# Antibody substitutions against a Nitrosopumilus output domain-containing protein

The target is an archaeal Nitrosopumilus output domain-containing protein.

Target sequence: MVENKGIPSSQELVAIAIEDALNEMGDPTLEIVSNRLFQEYRCSLLDCADHPDYLANVLKEIFGYAHIAIVEKIRNNLGEFAYEEPVEEFVRVLSK

Starting antibody Fv, numbered sequentially along each chain: VH: QVQLQESGPGLVKPSETLSLTCTVSGFSSPLVSDHWVRQAPGKGLEWLGVIVNPENTYYNTPFTSRLTISVDTSKNQFSLKLSSVTAADTAVYYCAREQFPAFEHWGQGTLVTVSS VL: EIVLTQSPDFQSVTPKEKVTITCRASQSVDFSLHWYQQKPDQSPKLLIKHATTLVSGIPSRFSGSGSGTDFTLTINSLEAEDAATYYCQQTYDDVNTFGQGTKLEIK

A model of the two together, with the target as the first chain:
Amino acid sequence: MVENKGIPSSQELVAIAIEDALNEMGDPTLEIVSNRLFQEYRCSLLDCADHPDYLANVLKEIFGYAHIAIVEKIRNNLGEFAYEEPVEEFVRVLSK
Amino acid sequence: QVQLQESGPGLVKPSETLSLTCTVSGFSSPLVSDHWVRQAPGKGLEWLGVIVNPENTYYNTPFTSRLTISVDTSKNQFSLKLSSVTAADTAVYYCAREQFPAFEHWGQGTLVTVSS
Amino acid sequence: EIVLTQSPDFQSVTPKEKVTITCRASQSVDFSLHWYQQKPDQSPKLLIKHATTLVSGIPSRFSGSGSGTDFTLTINSLEAEDAATYYCQQTYDDVNTFGQGTKLEIK
Repeated sequence: MVENKGIPSSQELVAIAIEDALNEMGDPTLEIVSNRLFQEYRCSLLDCADHPDYLANVLKEIFGYAHIAIVEKIRNNLGEFAYEEPVEEFVRVLSK
Repeated sequence: QVQLQESGPGLVKPSETLSLTCTVSGFSSPLVSDHWVRQAPGKGLEWLGVIVNPENTYYNTPFTSRLTISVDTSKNQFSLKLSSVTAADTAVYYCAREQFPAFEHWGQGTLVTVSS
Repeated sequence: EIVLTQSPDFQSVTPKEKVTITCRASQSVDFSLHWYQQKPDQSPKLLIKHATTLVSGIPSRFSGSGSGTDFTLTINSLEAEDAATYYCQQTYDDVNTFGQGTKLEIK
């Protein structure tokens, strides 16, 4: 049986998209967001696929209106997967 | 250091369009948003709206039908157009830059008088 | 729309005394509440962000406290140059709002 190693889970896709978007913003953006997520929600980037509302709240708290630019980068990093469940629901809630 | 400066006509006739430009010099984080705030003589601060990028603008509820905020990234400028003005639109207009959800940088303000 | 109500609207104060100004939000804004000082004929100046964080360069006699709906700006030992109008602002909602302002004068 061919092993399916090259297909990441939706949680992994979301976590990579978030990490890449935050790294594009420069140091220490990823660390600040990750720490705030853990402190407020006990939530990791991997967990954010199931908790887009937690991520949205943290991004708004830290960046204000500029969080919208981060959300756009995350959506763009997800590419075609942003239109497929469960990632589509993640994007919908994050974008509220 | 980031500096903002408003420019535009100080006198506008009723029913016409008020048009202002804010020129931004200096650089800050890419994670910023740019705002317009006004203050009628002797009154408090009134938030008008924000531009995050060309595709994302948000307006205070009373202004959604009359206000347009736009950006020209090649000139480091963002602009305000407020249509159908009345005397109630007479105010000092400020541009401001939000960085880490507070307005850390403000222009000096420019008075716009709406009068016949 | 989140309404911010400041108290008092106006206060005449004596130098060296402690001054408190309150801001009440019509619904929770968590910590997304900021304080500005505006002197006559000047632009607003940011004092406190995220309810409690003193901005670099602002004198330590200024402090902020609160969360949710009830917030306080404190000036622990008033100086003459602190005569100004003070505004709270919330950035929690998509539509920003400012409080109506609190004017401080020196007795």

All structures and binding outcomes here are predicted by computation, not measured.

## Trial 1: Heavy-chain V52G

Heavy-chain V52, in CDR-H2, rests against target Y65. Claim: the V52G variant binds better than its parent, the starting design. Agree or disagree?

Prediction: Disagree; it is expected to bind worse, so valine stays. No reliable bound arrangement emerges, leaving no new contacts to inspect. Glycine probably removes useful nonpolar contact with the ring and may loosen the loop.

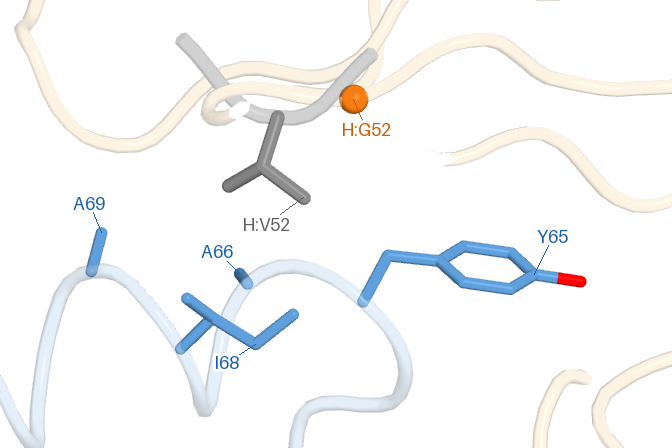
Heavy-chain V52G, with the old side chain in gray, the new residue in orange and target Y65, A66, I68 and A69 in blue. The close-ups each come from a single predicted structure, whose polar contacts are dashed; a bond that most other predictions lack is treated as absent in the text.

## Trial 2: Heavy-chain P101A

Heavy-chain P101, in CDR-H3, lies against target G64. What does P101A do to affinity?

Prediction: It raises the computed affinity greatly, and this variant becomes the parent. Alanine only brushes target E61, I62, F63 and G64, while heavy-chain E98 gains contact with target G64. A smaller, less constrained residue may let CDR-H3 settle against this turn between target helices.

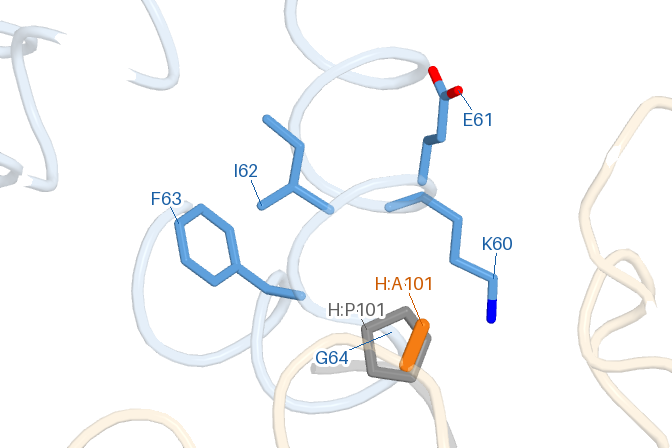
Heavy-chain P101A beside target residues K60 through G64.

## Trial 3: Heavy-chain A101Y

Heavy-chain A101 lightly touches target E61 through G64. True or false: relative to the parent, A101Y would favor binding.

Prediction: False; it is expected to disfavor binding strongly, and alanine is kept. Tyrosine hydrogen-bonds to the target K60 backbone and meets target K60, G64 and Y65, while heavy-chain S33 gains a hydrogen bond to the target A66 backbone. However, heavy-chain W47 and Y58 lose their packing against target Y65, as does heavy-chain E98 against target G64. The large ring seems to make its contacts at its neighbors' expense.

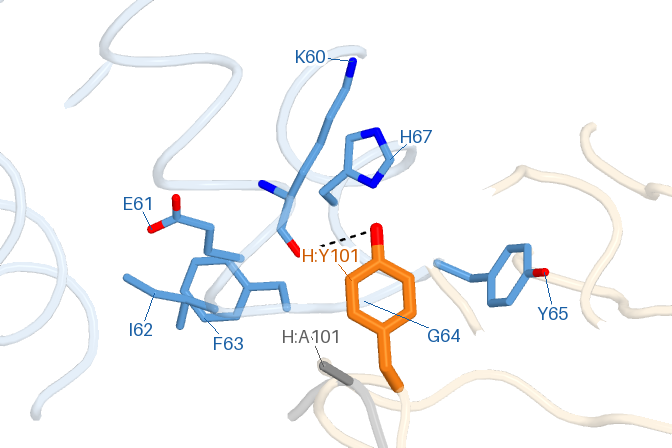
Heavy-chain A101Y with target K60 through Y65 and H67.

## Trial 4: Heavy-chain S33Y

Heavy-chain S33, in CDR-H1, grazes target Y65 and A66. If we introduce S33Y, should we expect the binder to improve?

Prediction: No, expect a steep decline; the parent stands. The variant cannot be placed on the target with confidence. Serine's light contact may leave too little space for an aromatic ring.

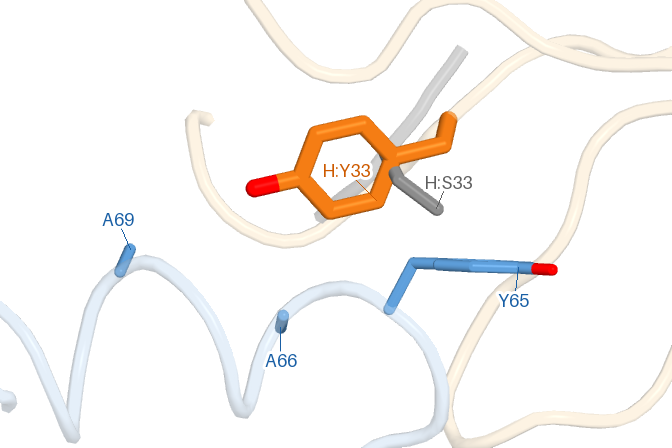
Heavy-chain S33Y with target Y65, A66 and A69.

## Trial 5: Heavy-chain H35Y

Heavy-chain H35, in CDR-H1, sits against target Y65. How does H35Y change affinity?

Prediction: It probably lowers it sharply, so histidine remains. The tyrosine finds no consistent target contact. Heavy-chain W47 also parts from target Y65, and heavy-chain N53 loses its hydrogen bond to target E72, suggesting that the larger ring disturbs the wider fit.

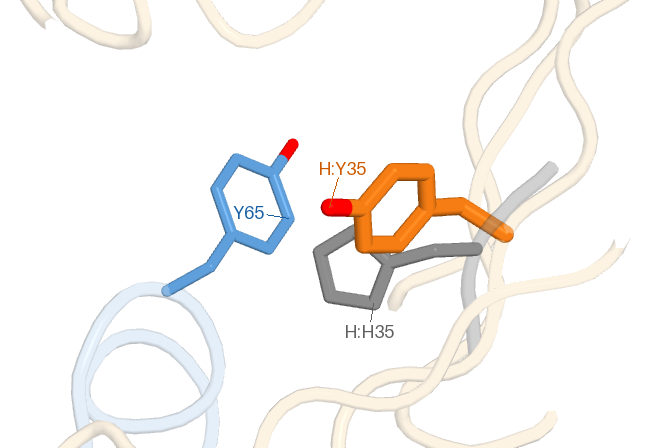
Heavy-chain H35Y with target Y65.

## Trial 6: Heavy-chain N56G

Heavy-chain N56, in CDR-H2, contacts target I68 and hydrogen-bonds to target E72. Claim: the N56G variant is a better binder than the parent. Agree or disagree?

Prediction: Disagree; modelled binding is weaker, and the substitution is dropped. Glycine has no lasting contact with the target, and the bond from heavy-chain N53 to target E72 disappears too. The two asparagines probably work together, their amides donating hydrogen bonds to the same carboxylate.

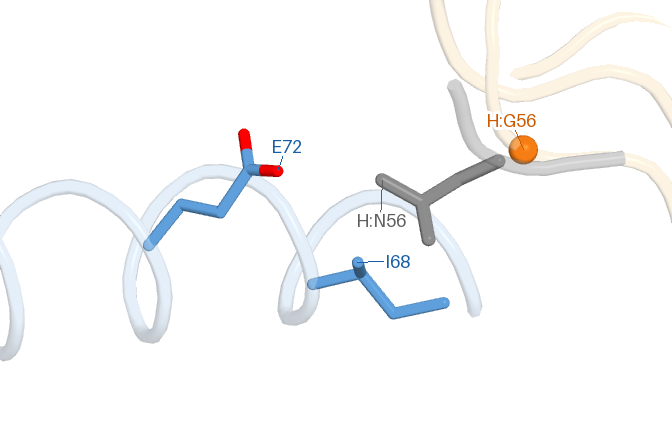
Heavy-chain N56G with target I68 and E72.

## Trial 7: Heavy-chain Y58F

Heavy-chain Y58, in CDR-H2, leans on target Y65 and I68. True or false: Y58F would favor binding relative to the parent.

Prediction: False; predicted binding is about the same, and the parent keeps tyrosine. Phenylalanine preserves both contacts, and heavy-chain V52 gains one with target I68. The hydroxyl appears to contribute little.

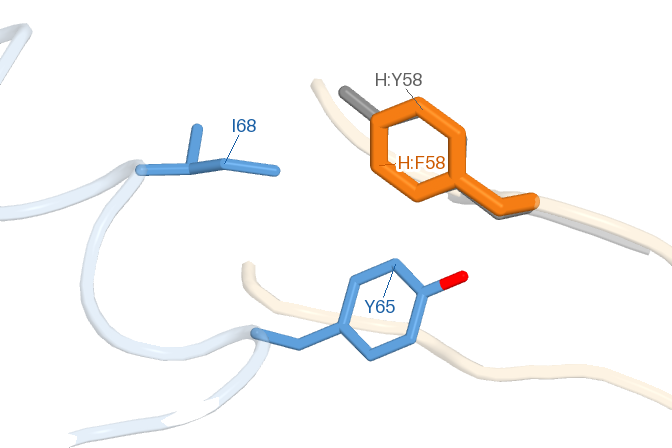
Heavy-chain Y58F beside target Y65 and I68.

## Trial 8: Heavy-chain S33P

Heavy-chain S33 makes only glancing contact with target Y65 and A66. Should we expect S33P to improve the binder?

Prediction: No, expect a decline; serine stays. Proline presses against both residues. Heavy-chain E98 gains a hydrogen bond to the target A66 backbone, and heavy-chain F100 reaches target I32. Meanwhile, heavy-chain L31 trades target F63 and I70 for A69, and heavy-chain H35 leaves target Y65. Proline's rigid ring may reshape CDR-H1, costing more hydrophobic packing than it adds.

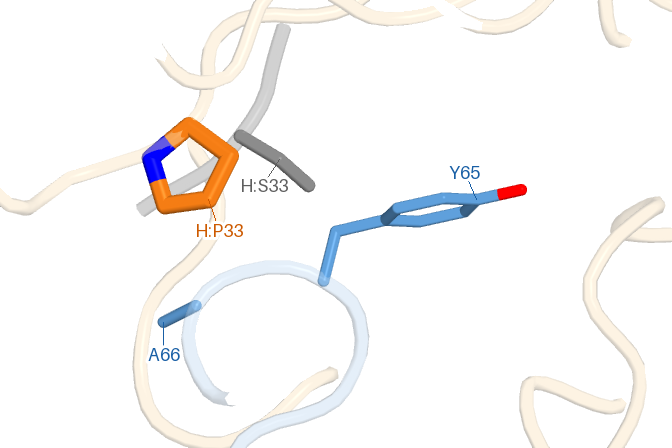
Heavy-chain S33P beside target Y65 and A66.

## Trial 9: Heavy-chain E98W

Heavy-chain E98, in CDR-H3, lies against target G64 and Y65 and hydrogen-bonds to the latter's backbone. What happens to affinity with E98W?

Prediction: It probably falls steeply, so glutamate is retained. No dependable complex is obtained. Tryptophan cannot accept a hydrogen bond as the carboxylate can, and it may be too bulky so close to the target backbone.

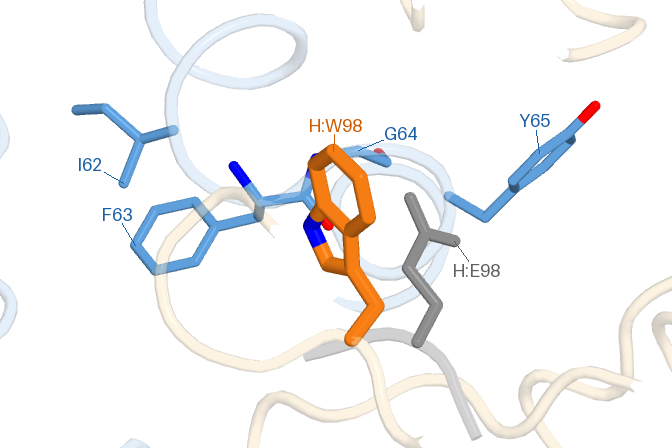
Heavy-chain E98W with target I62, F63, G64 and Y65.

## Trial 10: Heavy-chain S33R

Heavy-chain S33 sits just within reach of target Y65 and A66. How does S33R change affinity?

Prediction: It probably lowers it greatly, and the parent is unchanged. The antibody docks differently, with arginine only skimming target I68 and A69. Tyrosine, proline and arginine all fare worse than serine, suggesting that this position suits a small residue that leaves the loop's shape alone.

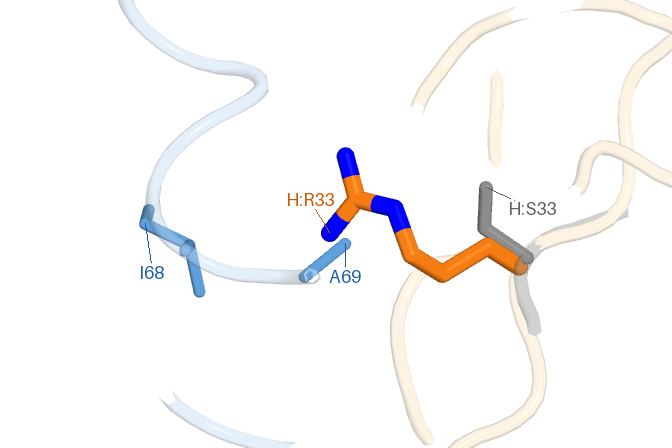
Heavy-chain S33R with target I68 and A69, the parent superimposed on the new pose.

## Trial 11: Heavy-chain V50Y

Heavy-chain V50, in CDR-H2, touches target Y65. Claim: the V50Y variant binds better than the parent. Agree or disagree?

Prediction: Disagree; it is expected to bind far worse, so valine stays. Tyrosine contacts target Y65 and I68, and the light-chain Y92 backbone gains a hydrogen bond to target K60. But heavy-chain W47 and V52 lose target Y65, and heavy-chain Y58 loses target I68. The added bulk likely crowds the pocket around target Y65.

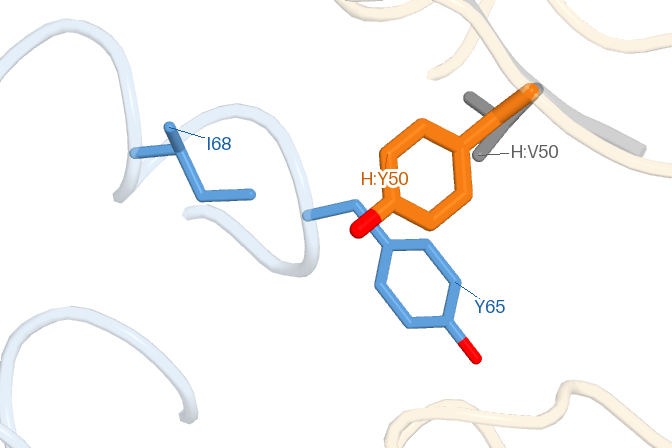
Heavy-chain V50Y beside target Y65 and I68.

## Trial 12: Light-chain N96Y

In the parent, light-chain N96 of CDR-L3 has only faint contact with target Y65. What does N96Y do to affinity?

Prediction: It raises the modelled affinity, and the variant, which also carries heavy-chain P101A, becomes the parent. The new tyrosine packs against target Y65 and hydrogen-bonds to its backbone, although heavy-chain H35 loses contact with that residue. The longer side chain plausibly spans a gap that asparagine leaves open, putting both ring and hydroxyl to use.

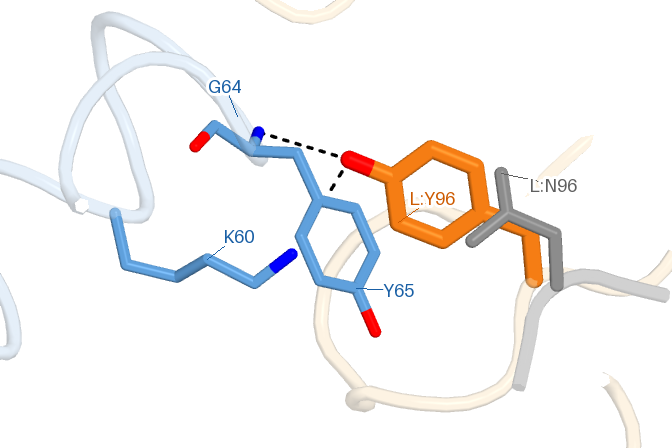
Light-chain N96Y with target K60, G64 and Y65.

## Trial 13: Heavy-chain L31F

Heavy-chain L31, in CDR-H1, nestles against target M25, F63 and I70. True or false: relative to the parent, L31F would favor binding.

Prediction: False; computed binding is essentially unaffected, and leucine stays. Phenylalanine keeps target M25 and I70, gives up F63, and adds E24, A69 and K73. Heavy-chain P30 now meets target E24 and M25, and heavy-chain A101 forms a backbone-to-backbone hydrogen bond with target I62. The patch seems to accept either hydrophobic residue; why the added contacts bring no gain is unclear.

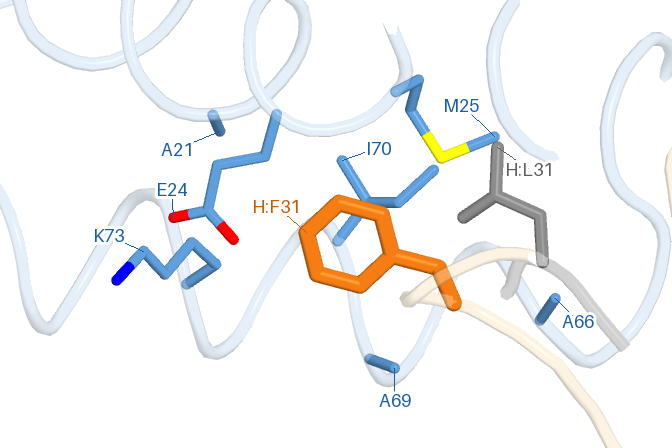
Heavy-chain L31F among target A21, E24, M25, A66, A69, I70 and K73.

## Trial 14: Heavy-chain Y58H

Heavy-chain Y58 contacts target Y65 and I68. If we introduce Y58H, should the binder improve?

Prediction: No, expect no meaningful change; the parent is kept. Histidine holds on to target Y65 but not I68. Tyrosine, phenylalanine and histidine perform alike, so a flat ring against target Y65 may be all this position needs.

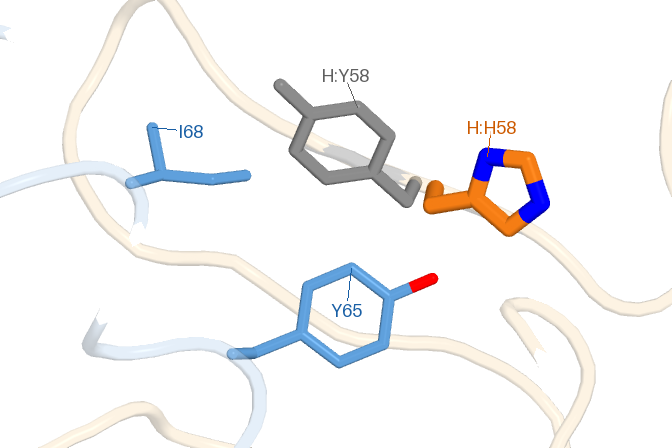
Heavy-chain Y58H with target Y65 and I68.

## Trial 15: Light-chain D94L

Light-chain D94, in CDR-L3, hydrogen-bonds through its backbone to target Y65. How does D94L change affinity?

Prediction: It probably leaves it about the same, so aspartate remains. Leucine keeps the bond and adds packing against target K60 and Y65, and light-chain D30 no longer sits near the like-charged target E40. These apparent benefits yield no clear gain, perhaps because the main contribution here comes from the backbone.

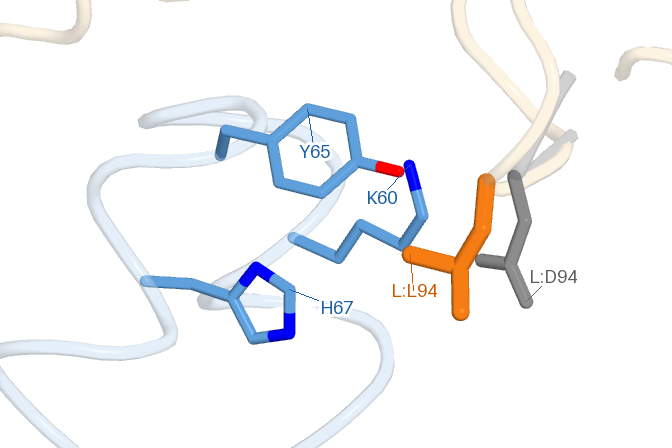
Light-chain D94L with target K60, Y65 and H67.

## The final design

The best design combines heavy-chain P101A with light-chain N96Y. It is predicted to bind far better than the starting design, and its interface is modelled with confidence.

Final sequence: VH: QVQLQESGPGLVKPSETLSLTCTVSGFSSPLVSDHWVRQAPGKGLEWLGVIVNPENTYYNTPFTSRLTISVDTSKNQFSLKLSSVTAADTAVYYCAREQFAAFEHWGQGTLVTVSS VL: EIVLTQSPDFQSVTPKEKVTITCRASQSVDFSLHWYQQKPDQSPKLLIKHATTLVSGIPSRFSGSGSGTDFTLTINSLEAEDAATYYCQQTYDDVYTFGQGTKLEIK

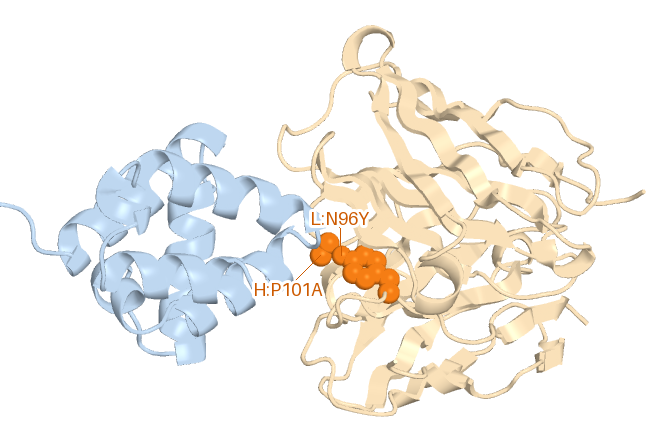
The final complex, with the target in pale blue, the antibody in pale orange and the side chains that differ from the start as orange spheres.

## What this target wants from a binder

The predictions favor a snug pocket around target Y65, lined by heavy-chain S33, W47, V50, V52 and Y58 and light-chain Y96. On the heavy chain, that means a small serine at 33, compact hydrophobic residues at 50 and 52, and an aromatic ring at 58. On the light chain, tyrosine at 96 supplies both packing and a hydrogen bond, while position 94 bonds through its backbone with either aspartate or leucine.

Beside the pocket, the predictions favor alanine at heavy-chain 101 and glutamate at heavy-chain 98, which reaches the target backbone. Heavy-chain F100 covers target I62 and F63, and light-chain H50 bonds to the target E61 backbone, though neither is varied here. Heavy-chain N53 and N56 provide hydrogen-bond donors for target E72, and leucine or phenylalanine at heavy-chain 31 covers target M25 and I70.

The predictions disfavor glycine at heavy-chain 52 or 56, proline at heavy-chain 33 or 101, and bulkier replacements at heavy-chain 33, 35, 50, 98 and 101. They reward a larger side chain where it appears to fill a gap while leaving most of the packing around target Y65 in place.